Target: Tox-URI2 domain-containing protein from Saprospirales (possibly one domain of it): MKDHGNSNRNKKPHHLYEIRDSLDDDVFKYGISHGPVDKDGYSNRMRIQVDFLNLGVKWLRFFGRIILFDIPGRKEAKRIEREHIRKHREAHGHNPRGNIKD

Starting nanobody, residues counted sequentially along the chain: EVQLQASGGGLVQAGGSLRLSCAASGRTESIFLDAWFRQAPGKEREFVTAILKYDGATSYTDSVKGRFTISRDNAKNTVYLEMNSLKPEDTAVYYCATLVLDDDDDSDDYEPYIYWGQGTQVTVSS

Backbone model:
Amino acid sequence: MKDHGNSNRNKKPHHLYEIRDSLDDDVFKYGISHGPVDKDGYSNRMRIQVDFLNLGVKWLRFFGRIILFDIPGRKEAKRIEREHIRKHREAHGHNPRGNIKD
Amino acid sequence: EVQLQASGGGLVQAGGSLRLSCAASGRTESIFLDAWFRQAPGKEREFVTAILKYDGATSYTDSVKGRFTISRDNAKNTVYLEMNSLKPEDTAVYYCATLVLDDDDDSDDYEPYIYWGQGTQVTVSS
């Protein structure tokens, strides 16, 4: 398998994003990506997930937002992502519903 | 790395019923949404129905509401499509699909988080 851009050796700047569920006004999922950000504020990884979730419910229930830009490398981005997931778990008693791992 | 196997298609008379199955294997704990799509000859693939795993919410395209039911058996990692009151216009190849939300994967932004099964043919005769 090729070394993909999601490996911890990836040194490109990353961004941290959230996908929000408008029904409960809460974070559904945190994620990271290093791909370009389009004019509408979405990267490809965010867009694919949001689009398929909204297709599944047939309305614009979910939306994405980048919350931190220019994170140096994937390792640091994953650390920050895990920190956000932990804080959410502390506040709500569970991970965001779209973040399976603890 | 989720594999999907669709089955249950066949030939049925108008007004009849069929039950499609889509069995998932691999990293199935990461599946968050299951969907059925269909493609009739000469048409684009269209959405039929979906079920969100975490809250059980379902949605249906208008032409199948009240006739089709999606359900999920979590123990078997299998999603079902119960099709009743079938019409000739339901004739299509039916595809199941999943959305996987696992970020531990060694993939880049261009790899799909959507996995597709092979189609199963449904033919409704008048």

All structures and binding effects described here are computed predictions, not laboratory measurements.

## Tyr54 to Leu, Leu101 to Arg, Ser107 to Thr

This variant changed Tyr54 in CDR2 to Leu, and Leu101 and Ser107 in CDR3 to Arg and Thr. The calculation disfavored the trio, so the starting design remained the parent. In the parent, Tyr54 hydrogen-bonded to target Asp21 and Arg61 and packed against Phe28 and Arg97. Leu101 lay on target Phe28, Lys29 and Gln49, while the backbone of Ser107 hydrogen-bonded to Asn6. The variant could not be placed reliably, so its new contacts are unknown. One plausible problem is Arg101, which would bring positive charge close to target Lys29.

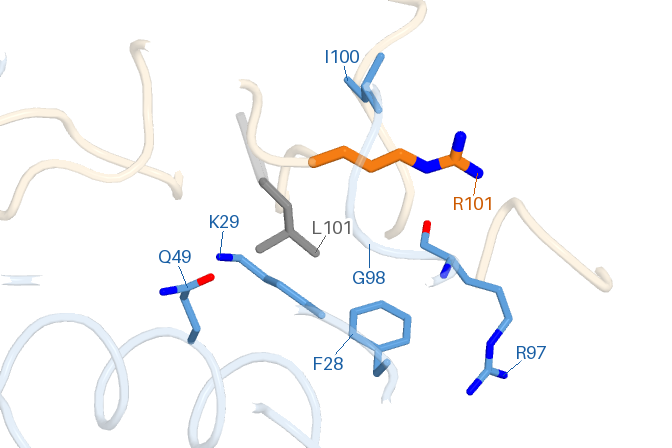
Close-up of Leu101 to Arg, with the old side chain in gray, the new one in orange, and target residues including Phe28, Lys29 and Gln49 in blue. Dashes in these pictures mark polar contacts in a single prediction; the text follows the consensus of the predictions, so the two can differ.

## Asp55 to Asn, Asp108 to Ser

Here Asp55 in CDR2 became Asn and Asp108 in CDR3 became Ser. Together they were expected to reduce affinity, and the parent was kept. Asp55 had formed a salt bridge with target Arg61; Asp108 only brushed Gly5 and Asn6. No dependable pose came out for the variant. Both changes removed a negative charge, and Asn55 could no longer pair ionically with Arg61, which may be part of the cost.

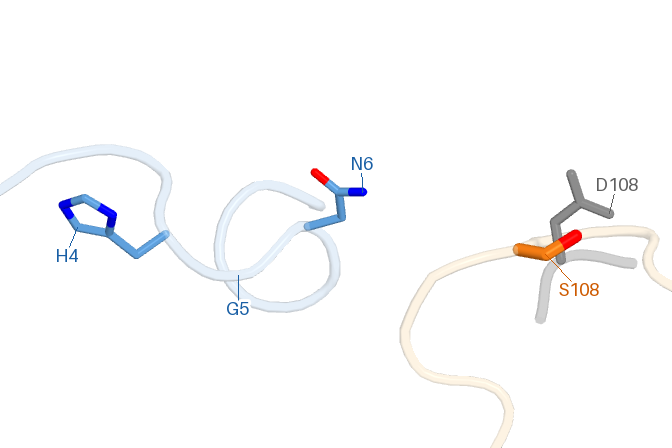
Close-up of Asp108 to Ser near target His4, Gly5 and Asn6.

## Ser59 to Thr, Leu101 to Met, Asp103 to Gly

One CDR2 change, Ser59 to Thr, was joined by two in CDR3, Leu101 to Met and Asp103 to Gly. The result was a predicted loss, leaving the parent in place. Ser59 had hydrogen-bonded to the backbone of target Gly56 and packed on Val57 and Lys58. Leu101 covered Phe28, Lys29 and Gln49. Asp103 made salt bridges with Lys29 and Arg45, despite sitting near the like-charged Glu81. The new placement was too uncertain to interpret, but Gly103 has no side chain with which to keep those ionic contacts, a likely contributor.

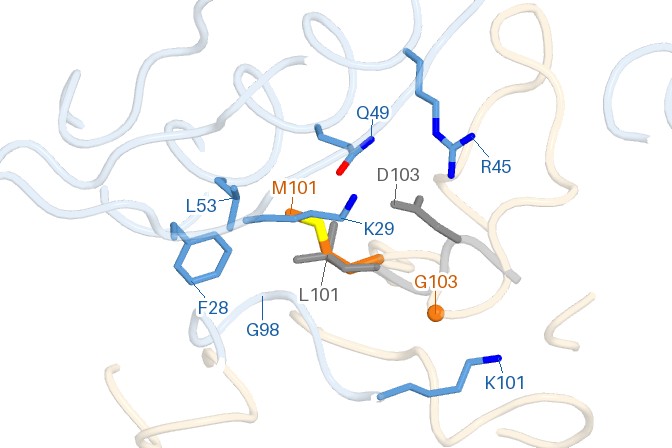
Close-up of Leu101 to Met and Asp103 to Gly, with target residues including Phe28, Lys29, Arg45 and Gln49.

## Tyr54 to Lys, Glu111 to Asp

In this variant Tyr54 in CDR2 was replaced by Lys, and Glu111 in CDR3 by Asp. The pair was predicted to destabilize the complex, and the parent did not change. Tyr54 again had the most to lose: its hydrogen bonds to target Asp21 and Arg61, and its packing on Phe28 and Arg97. Glu111 had no lasting target contact. The model gave no trustworthy pose. Lys54 would put a positive charge near Arg61 and Arg97, so repulsion is a reasonable suspicion.

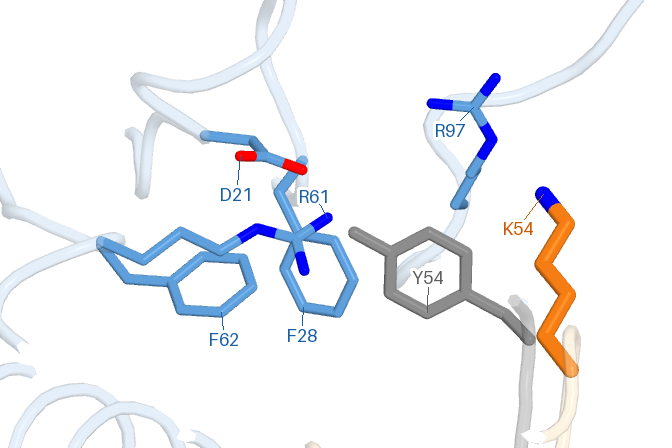
Close-up of Tyr54 to Lys, the variant laid onto the parent's pose, with target residues including Asp21, Phe28, Arg61 and Arg97.

## Glu29 to Leu, Asp109 to Glu

Glu29 in CDR1 became Leu, and Asp109 in CDR3 became Glu. The calculation saw essentially no difference, and the parent was retained. Position 29 grazed target Ile100 before and after. Asp109 had hydrogen-bonded to Ser33 and both packed on and paired ionically with Arg45; Glu109 kept no stable target contact. Elsewhere, binder Leu33 gained packing on target Leu53. That gain may have offset the loss, but the contacts alone do not settle it.

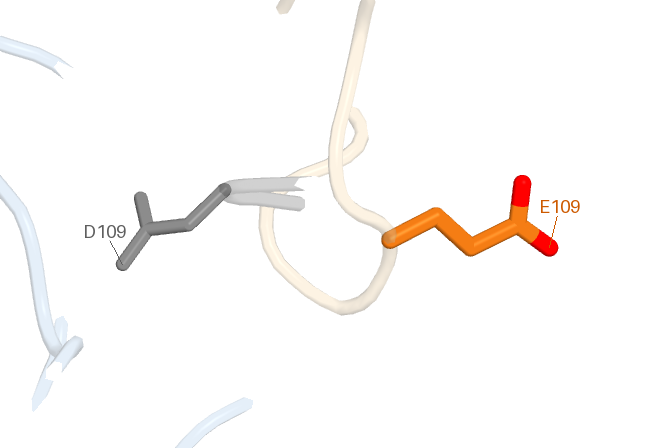
Close-up of Asp109 to Glu, the old binder laid onto the new pose, with no target residue close enough to be drawn.

## Glu29 to Asp, Leu101 to Phe, Tyr113 to Val

This variant combined Glu29 to Asp in CDR1 with Leu101 to Phe and Tyr113 to Val in CDR3. The set was favored by the calculation and became the new parent. Phe101 kept Leu101's packing on target Phe28, Lys29 and Gln49, and added Leu53 and Gly98. Val113 gave up a hydrogen bond to Arg45 and packing on it, and rested on Ile48 and Gln49 instead. Asp29 still only grazed Ile100. Asp103 gained hydrogen bonds to Asn99 and the backbone of Ile100, while Ala50 and Ser59 lost some packing. The larger aromatic surface of Phe101 may have helped, though no single change can be credited.

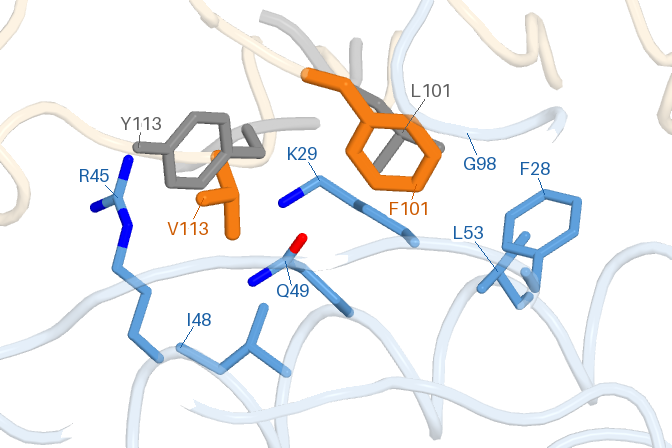
Close-up of Leu101 to Phe and Tyr113 to Val, with target residues including Phe28, Gln49, Ile48, Leu53 and Gly98.

## Leu52 to Phe, Asp103 to His

Leu52 in CDR2 became Phe and Asp103 in CDR3 became His. A large predicted loss followed, and the parent stood. Leu52 had merely skimmed target Val57. Asp103 was busier: it hydrogen-bonded to Asn99 and to the backbone of Ile100, and packed on Asn99 and Lys101, again with Glu81 nearby. The variant's pose was not reliable. His103 lacks the acid's full negative charge, which probably suited the neighborhood of Lys101.

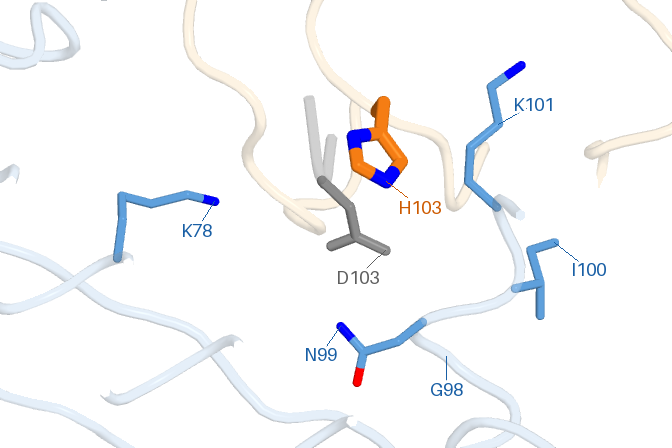
Close-up of Asp103 to His, with target residues including Asn99, Ile100 and Lys101.

## Leu99 to Tyr, Ser107 to Gly

Both changes fell in CDR3: Leu99 to Tyr and Ser107 to Gly. The variant was disfavored by the calculation, so the parent carried on. Leu99 had packed on target Gln49, Phe52 and Leu53, in the greasy part of the interface. Ser107 used both its backbone and its side chain to hydrogen-bond to Arg74. Replacement contacts could not be read with confidence. Gly107 cannot supply the side-chain bond, and that may explain part of the loss.

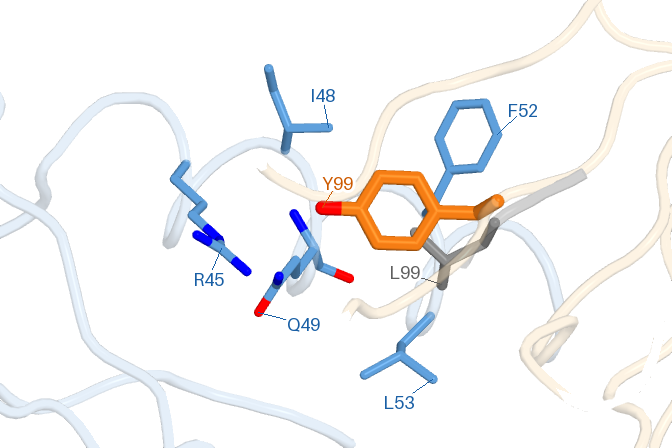
Close-up of Leu99 to Tyr, with target residues including Gln49, Phe52 and Leu53.

## Ile31 to Val, Asp103 to Tyr

Ile31 in CDR1 became the slightly smaller Val, while Asp103 in CDR3 became Tyr. This was expected to reduce affinity strongly, and the parent was unchanged. Ile31 had only a glancing contact with target Ile100. Asp103 had the same hydrogen bonds to Asn99 and the Ile100 backbone, and the same packing on Asn99 and Lys101, as before. No pose could be trusted for the variant. Tyr103, like His and Gly there, lacks the acid's negative charge beside a basic surface, a likely factor.

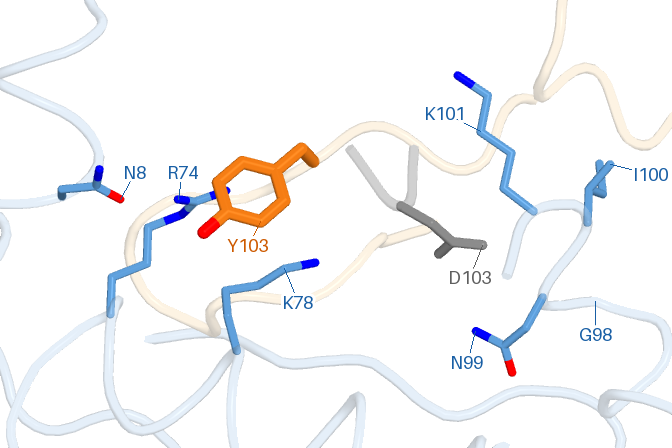
Close-up of Asp103 to Tyr, the variant laid onto the parent's pose, with target residues including Asn99, Ile100 and Lys101.

## Ser59 to Trp, Phe101 to Thr

Ser59 in CDR2 was changed to Trp, and Phe101 in CDR3 to Thr. The pair brought a predicted gain and became the new parent. Trp59 packed on target Gly56, replacing Ser59's hydrogen bond to that residue's backbone and its packing on Lys58. Thr101 surrendered Phe101's broad packing, keeping light touches on Lys29, Gly98, Asn99 and Ile100. Nearby, however, Phe32 packed on Lys29, Leu52 on Phe28, and Asp102 formed a salt bridge with Lys29. The smaller Thr may have made room for these neighbors, but the two changes were not separated.

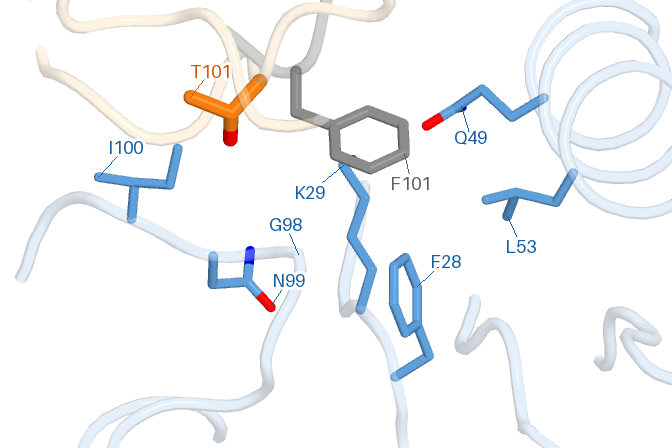
Close-up of Phe101 to Thr, with target residues including Phe28, Lys29, Gly98 and Ile100.

## Phe32 to Trp, Asp109 to Arg

This variant changed Phe32 in CDR1 to Trp and Asp109 in CDR3 to Arg. It was strongly disfavored by the calculation, and the parent was kept. Trp32 preserved Phe32's packing on target Phe28, Lys29, Gly98 and Ile100, and added Gln49, Leu53 and a hydrogen bond to the Gly98 backbone. Asp109 had packed on His34 and Arg45, with a backbone hydrogen bond to Arg45; Arg109 held nothing steadily. The binder shifted, and the salt bridge from Asp29 to Lys101 disappeared. Positive charge at 109, close to Arg45, is a plausible culprit.

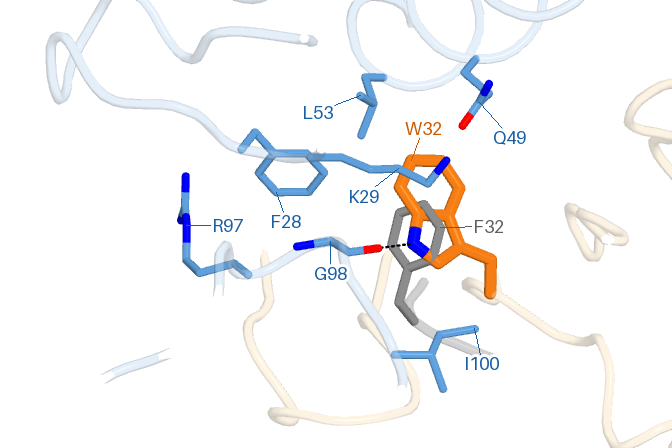
Close-up of Phe32 to Trp, with target residues including Phe28, Lys29, Leu53, Gly98 and Ile100.

## Leu33 to Ile, Leu99 to Phe

Leu33 in CDR1 became Ile and Leu99 in CDR3 became Phe. The model predicted a large loss, so the parent remained. Ile33 still packed on target Phe52. Phe99 also kept Phe52, but exchanged Leu53 for Gln49. Further away, Asp29 lost its salt bridge with Lys101, Phe32 its packing on Lys29, and Ala97 its packing on Phe52. These modest shifts do not fully account for so large a drop.

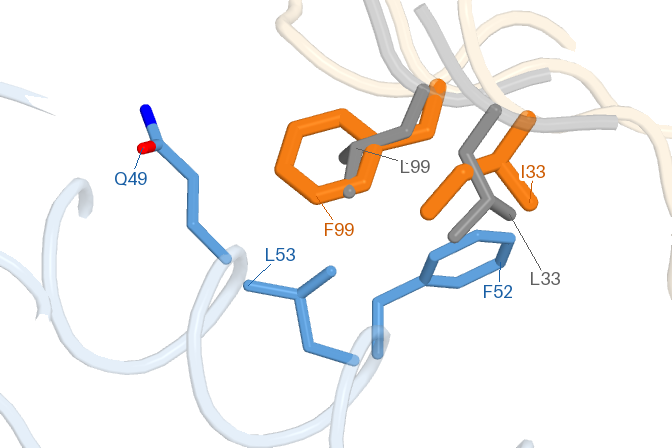
Close-up of Leu99 to Phe and Leu33 to Ile, with target Gln49, Phe52 and Leu53.

## Leu99 to Ile, Asp108 to Tyr

Within CDR3, Leu99 became Ile and Asp108 became Tyr. The complex was predicted to be much less stable, and the parent held its place. Ile99 retained target Phe52 but lost Leu53. Asp108 had lightly touched Gly5, Ser7, Arg45 and Arg74; Tyr108 grazed Lys12 and His34. The whole pose moved, costing Asp102 its salt bridges with Lys29 and Arg45. Removing the negative charge at 108 from a region rich in Arg may have contributed.

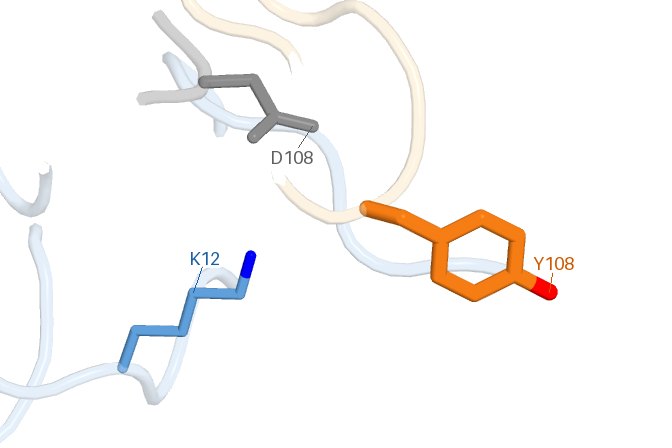
Close-up of Asp108 to Tyr, the old binder laid onto the new pose, with target Lys12.

## Thr101 to Lys, Asp103 to Gln

Two more CDR3 residues changed here, Thr101 to Lys and Asp103 to Gln. A severe predicted loss resulted, and the parent went forward untouched. Thr101 had lightly touched target Lys29, Gly98, Asn99 and Ile100. Asp103 hydrogen-bonded to Asn99 and the Ile100 backbone and packed on Lys101. The variant's placement was unclear. Together the changes added a positive charge and removed a negative one beside Lys29 and Lys101, an electrostatic mismatch that probably hurt.

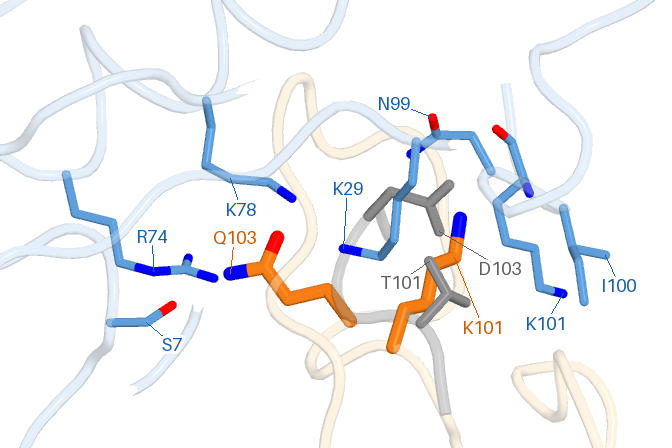
Close-up of Asp103 to Gln and Thr101 to Lys, the variant laid onto the parent's pose, with target residues including Lys29, Asn99, Ile100 and Lys101.

## Asp29 to Leu, Asp108 to Leu

Asp29 in CDR1 and Asp108 in CDR3 both became Leu. The calculation disfavored this heavily; the parent stayed. Asp29 had packed on target Lys101 and paired ionically with it, whereas Asp108 touched Gly5, Ser7, Arg45 and Arg74 only lightly. Neither Leu found a steady target contact, and the binder shifted, with Trp59 moving from Gly56 to Leu53. Losing two negative charges against a basic surface is the likeliest reason.

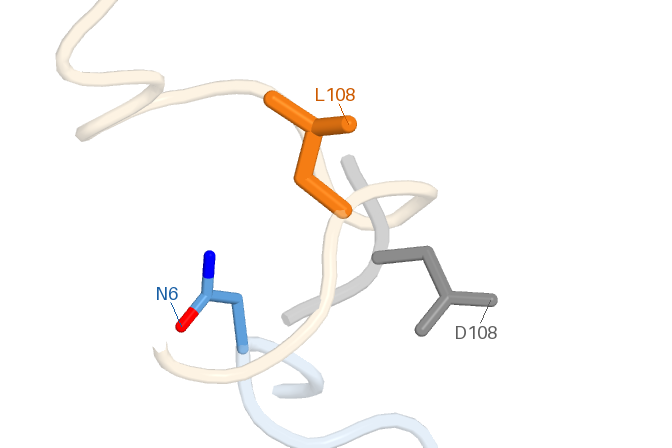
Close-up of Asp108 to Leu, the old binder laid onto the new pose, with target Asn6.

## Asp104 to Phe, Asp109 to Glu

In CDR3, Asp104 became Phe and Asp109 became Glu. Affinity was expected to fall sharply, and the parent survived. Asp104 had skimmed target Lys78 and Lys101; at Phe104 only a backbone hydrogen bond to Arg74 appeared. Glu109 lost Asp109's packing on His34 and Arg45 and its backbone hydrogen bond to Arg45. The pose shifted, and the salt bridge between Asp29 and Lys101 was lost. Hydrophobic Phe104 may be a poor substitute for an acid near two lysines.

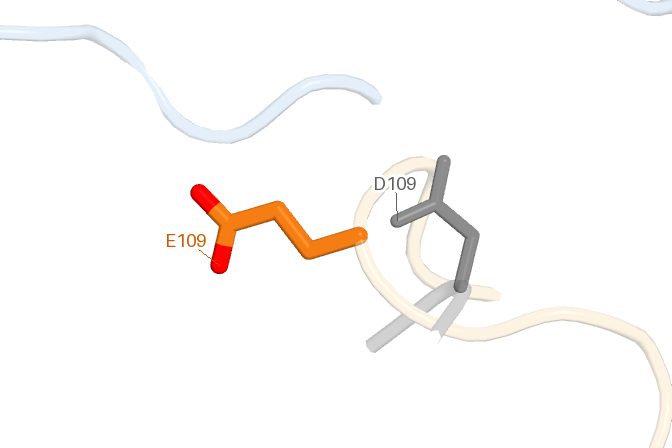
Close-up of Asp109 to Glu, the old binder laid onto the new pose, with no target residue close enough to be drawn.

## Asp29 to Glu, Leu52 to Phe

Asp29 in CDR1 became the longer Glu, and Leu52 in CDR2 became Phe. The outcome was a predicted loss, with no new parent. Glu29 gave up the salt bridge with target Lys101 and merely grazed Ile100. Phe52 packed on target Phe28 just as Leu52 had. Asp102 lost a backbone hydrogen bond to Lys78, and Asp103 lost its packing on Asn99 and its bond to the Ile100 backbone. Glu's extra length may have disturbed this acidic network, though Phe52 cannot be excluded.

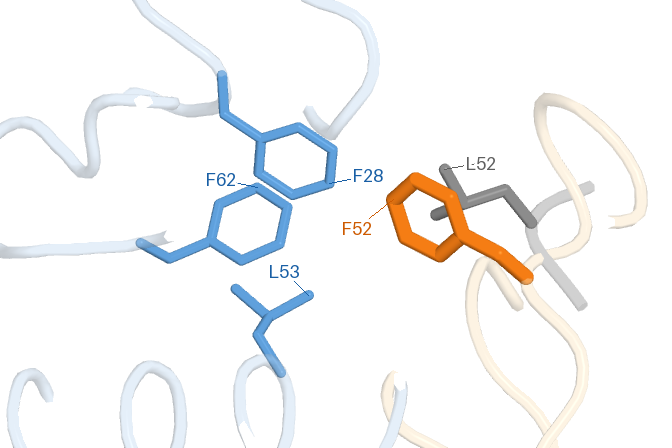
Close-up of Leu52 to Phe, with target Phe28, Leu53 and Phe62.

## Trp59 to Glu, Tyr110 to His

Trp59 in CDR2 was replaced by Glu, and Tyr110 in CDR3 by His. The calculation disfavored the variant by a wide margin, so the parent was retained. Trp59 had packed on target Gly56, and Tyr110 on His34. No reliable arrangement emerged afterward. Glu59 lacks the broad aromatic surface of Trp, which may matter more here than added negative charge.

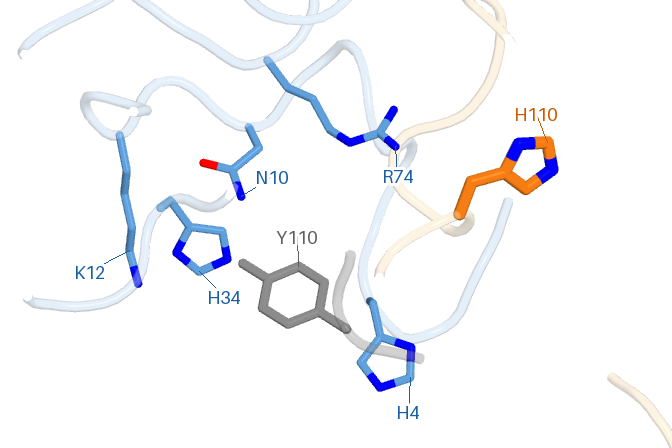
Close-up of Tyr110 to His, the variant laid onto the parent's pose, with target residues including His4, Lys12 and His34.

## Phe32 to Leu, Leu33 to Met

Two neighbors in CDR1 changed: Phe32 to Leu and Leu33 to Met. They were predicted to stabilize the complex, and the variant became the parent. Leu32 kept only the packing on target Gly98, dropping Phe28, Lys29 and Ile100. Met33 held Phe52 and added Leu53. Trp59 gained Val57 and Asp106 gained His4, while the salt bridge from Asp29 to Lys101 was lost. Met's longer side chain plausibly explains the reach to Leu53, but the benefit cannot be assigned to either change alone.

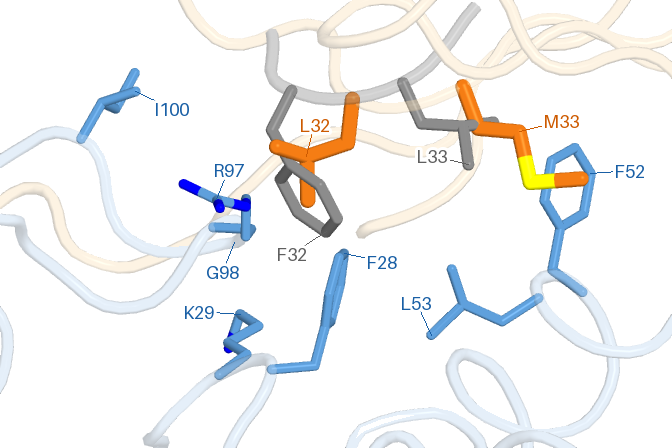
Close-up of Phe32 to Leu and Leu33 to Met, with target residues including Phe28, Phe52, Leu53 and Gly98.

This last variant was the best overall, with a large predicted gain over the start, although its modelled interface is only moderately certain. It carries Asp29, Leu32, Met33, Trp59, Thr101 and Val113.

Final design: EVQLQASGGGLVQAGGSLRLSCAASGRTDSILMDAWFRQAPGKEREFVTAILKYDGATWYTDSVKGRFTISRDNAKNTVYLEMNSLKPEDTAVYYCATLVTDDDDDSDDYEPVIYWGQGTQVTVSS

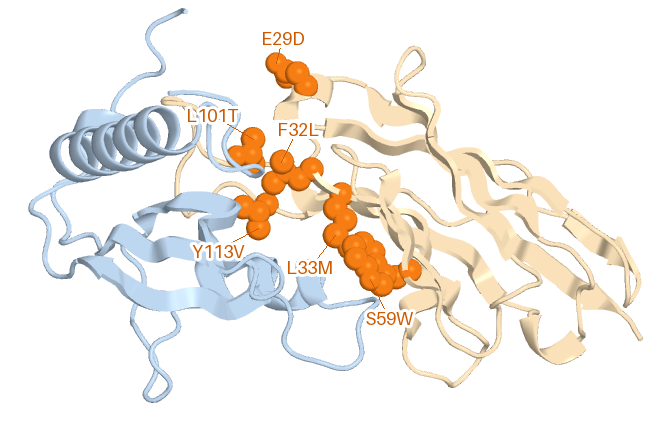
The whole final complex, with the target in pale blue, the binder in pale orange, and the side chains that differ from the start as orange spheres.

## What this target wants from a binder

The predictions favor a hydrophobic patch facing target Ile48, Phe52 and Leu53. Binder Met33, Leu99, Val113 and Ile114 fill it in the final design, with Phe37 and Phe47 extending it toward Leu55. Leu99 is best left alone: Tyr, Phe and Ile all appeared in losing variants, though always with a second change. At 33, Met was in a winning pair and Ile in a losing one.

Around that patch, the target is basic, and the predictions favor acids in CDR3. Asp102 pairs with Lys29 and Arg45, Asp105 with Arg82, and Asp103 bonds to the tail near Asn99 through Lys101. Every replacement of Asp103 (Gly, His, Tyr, Gln) came with a loss, as did every replacement of Asp108. Asp109 is less clear: Glu was neutral in one pairing and costly in another, and Arg was costly. At 29, Asp suited the improved designs better than Glu or Leu did in their pairings, yet its salt bridge proved dispensable.

In CDR2, keep Tyr54 against Phe28 and Arg97, and a broad Trp59 over Gly56 and Val57. Position 101 tolerated Phe and then Thr, but Arg and Lys both came with losses. Above all, avoid adding positive charge beside the target's Lys and Arg residues, or trading away the CDR3 acids. Since every variant combined changes, these remain leanings of the model, best tested one change at a time.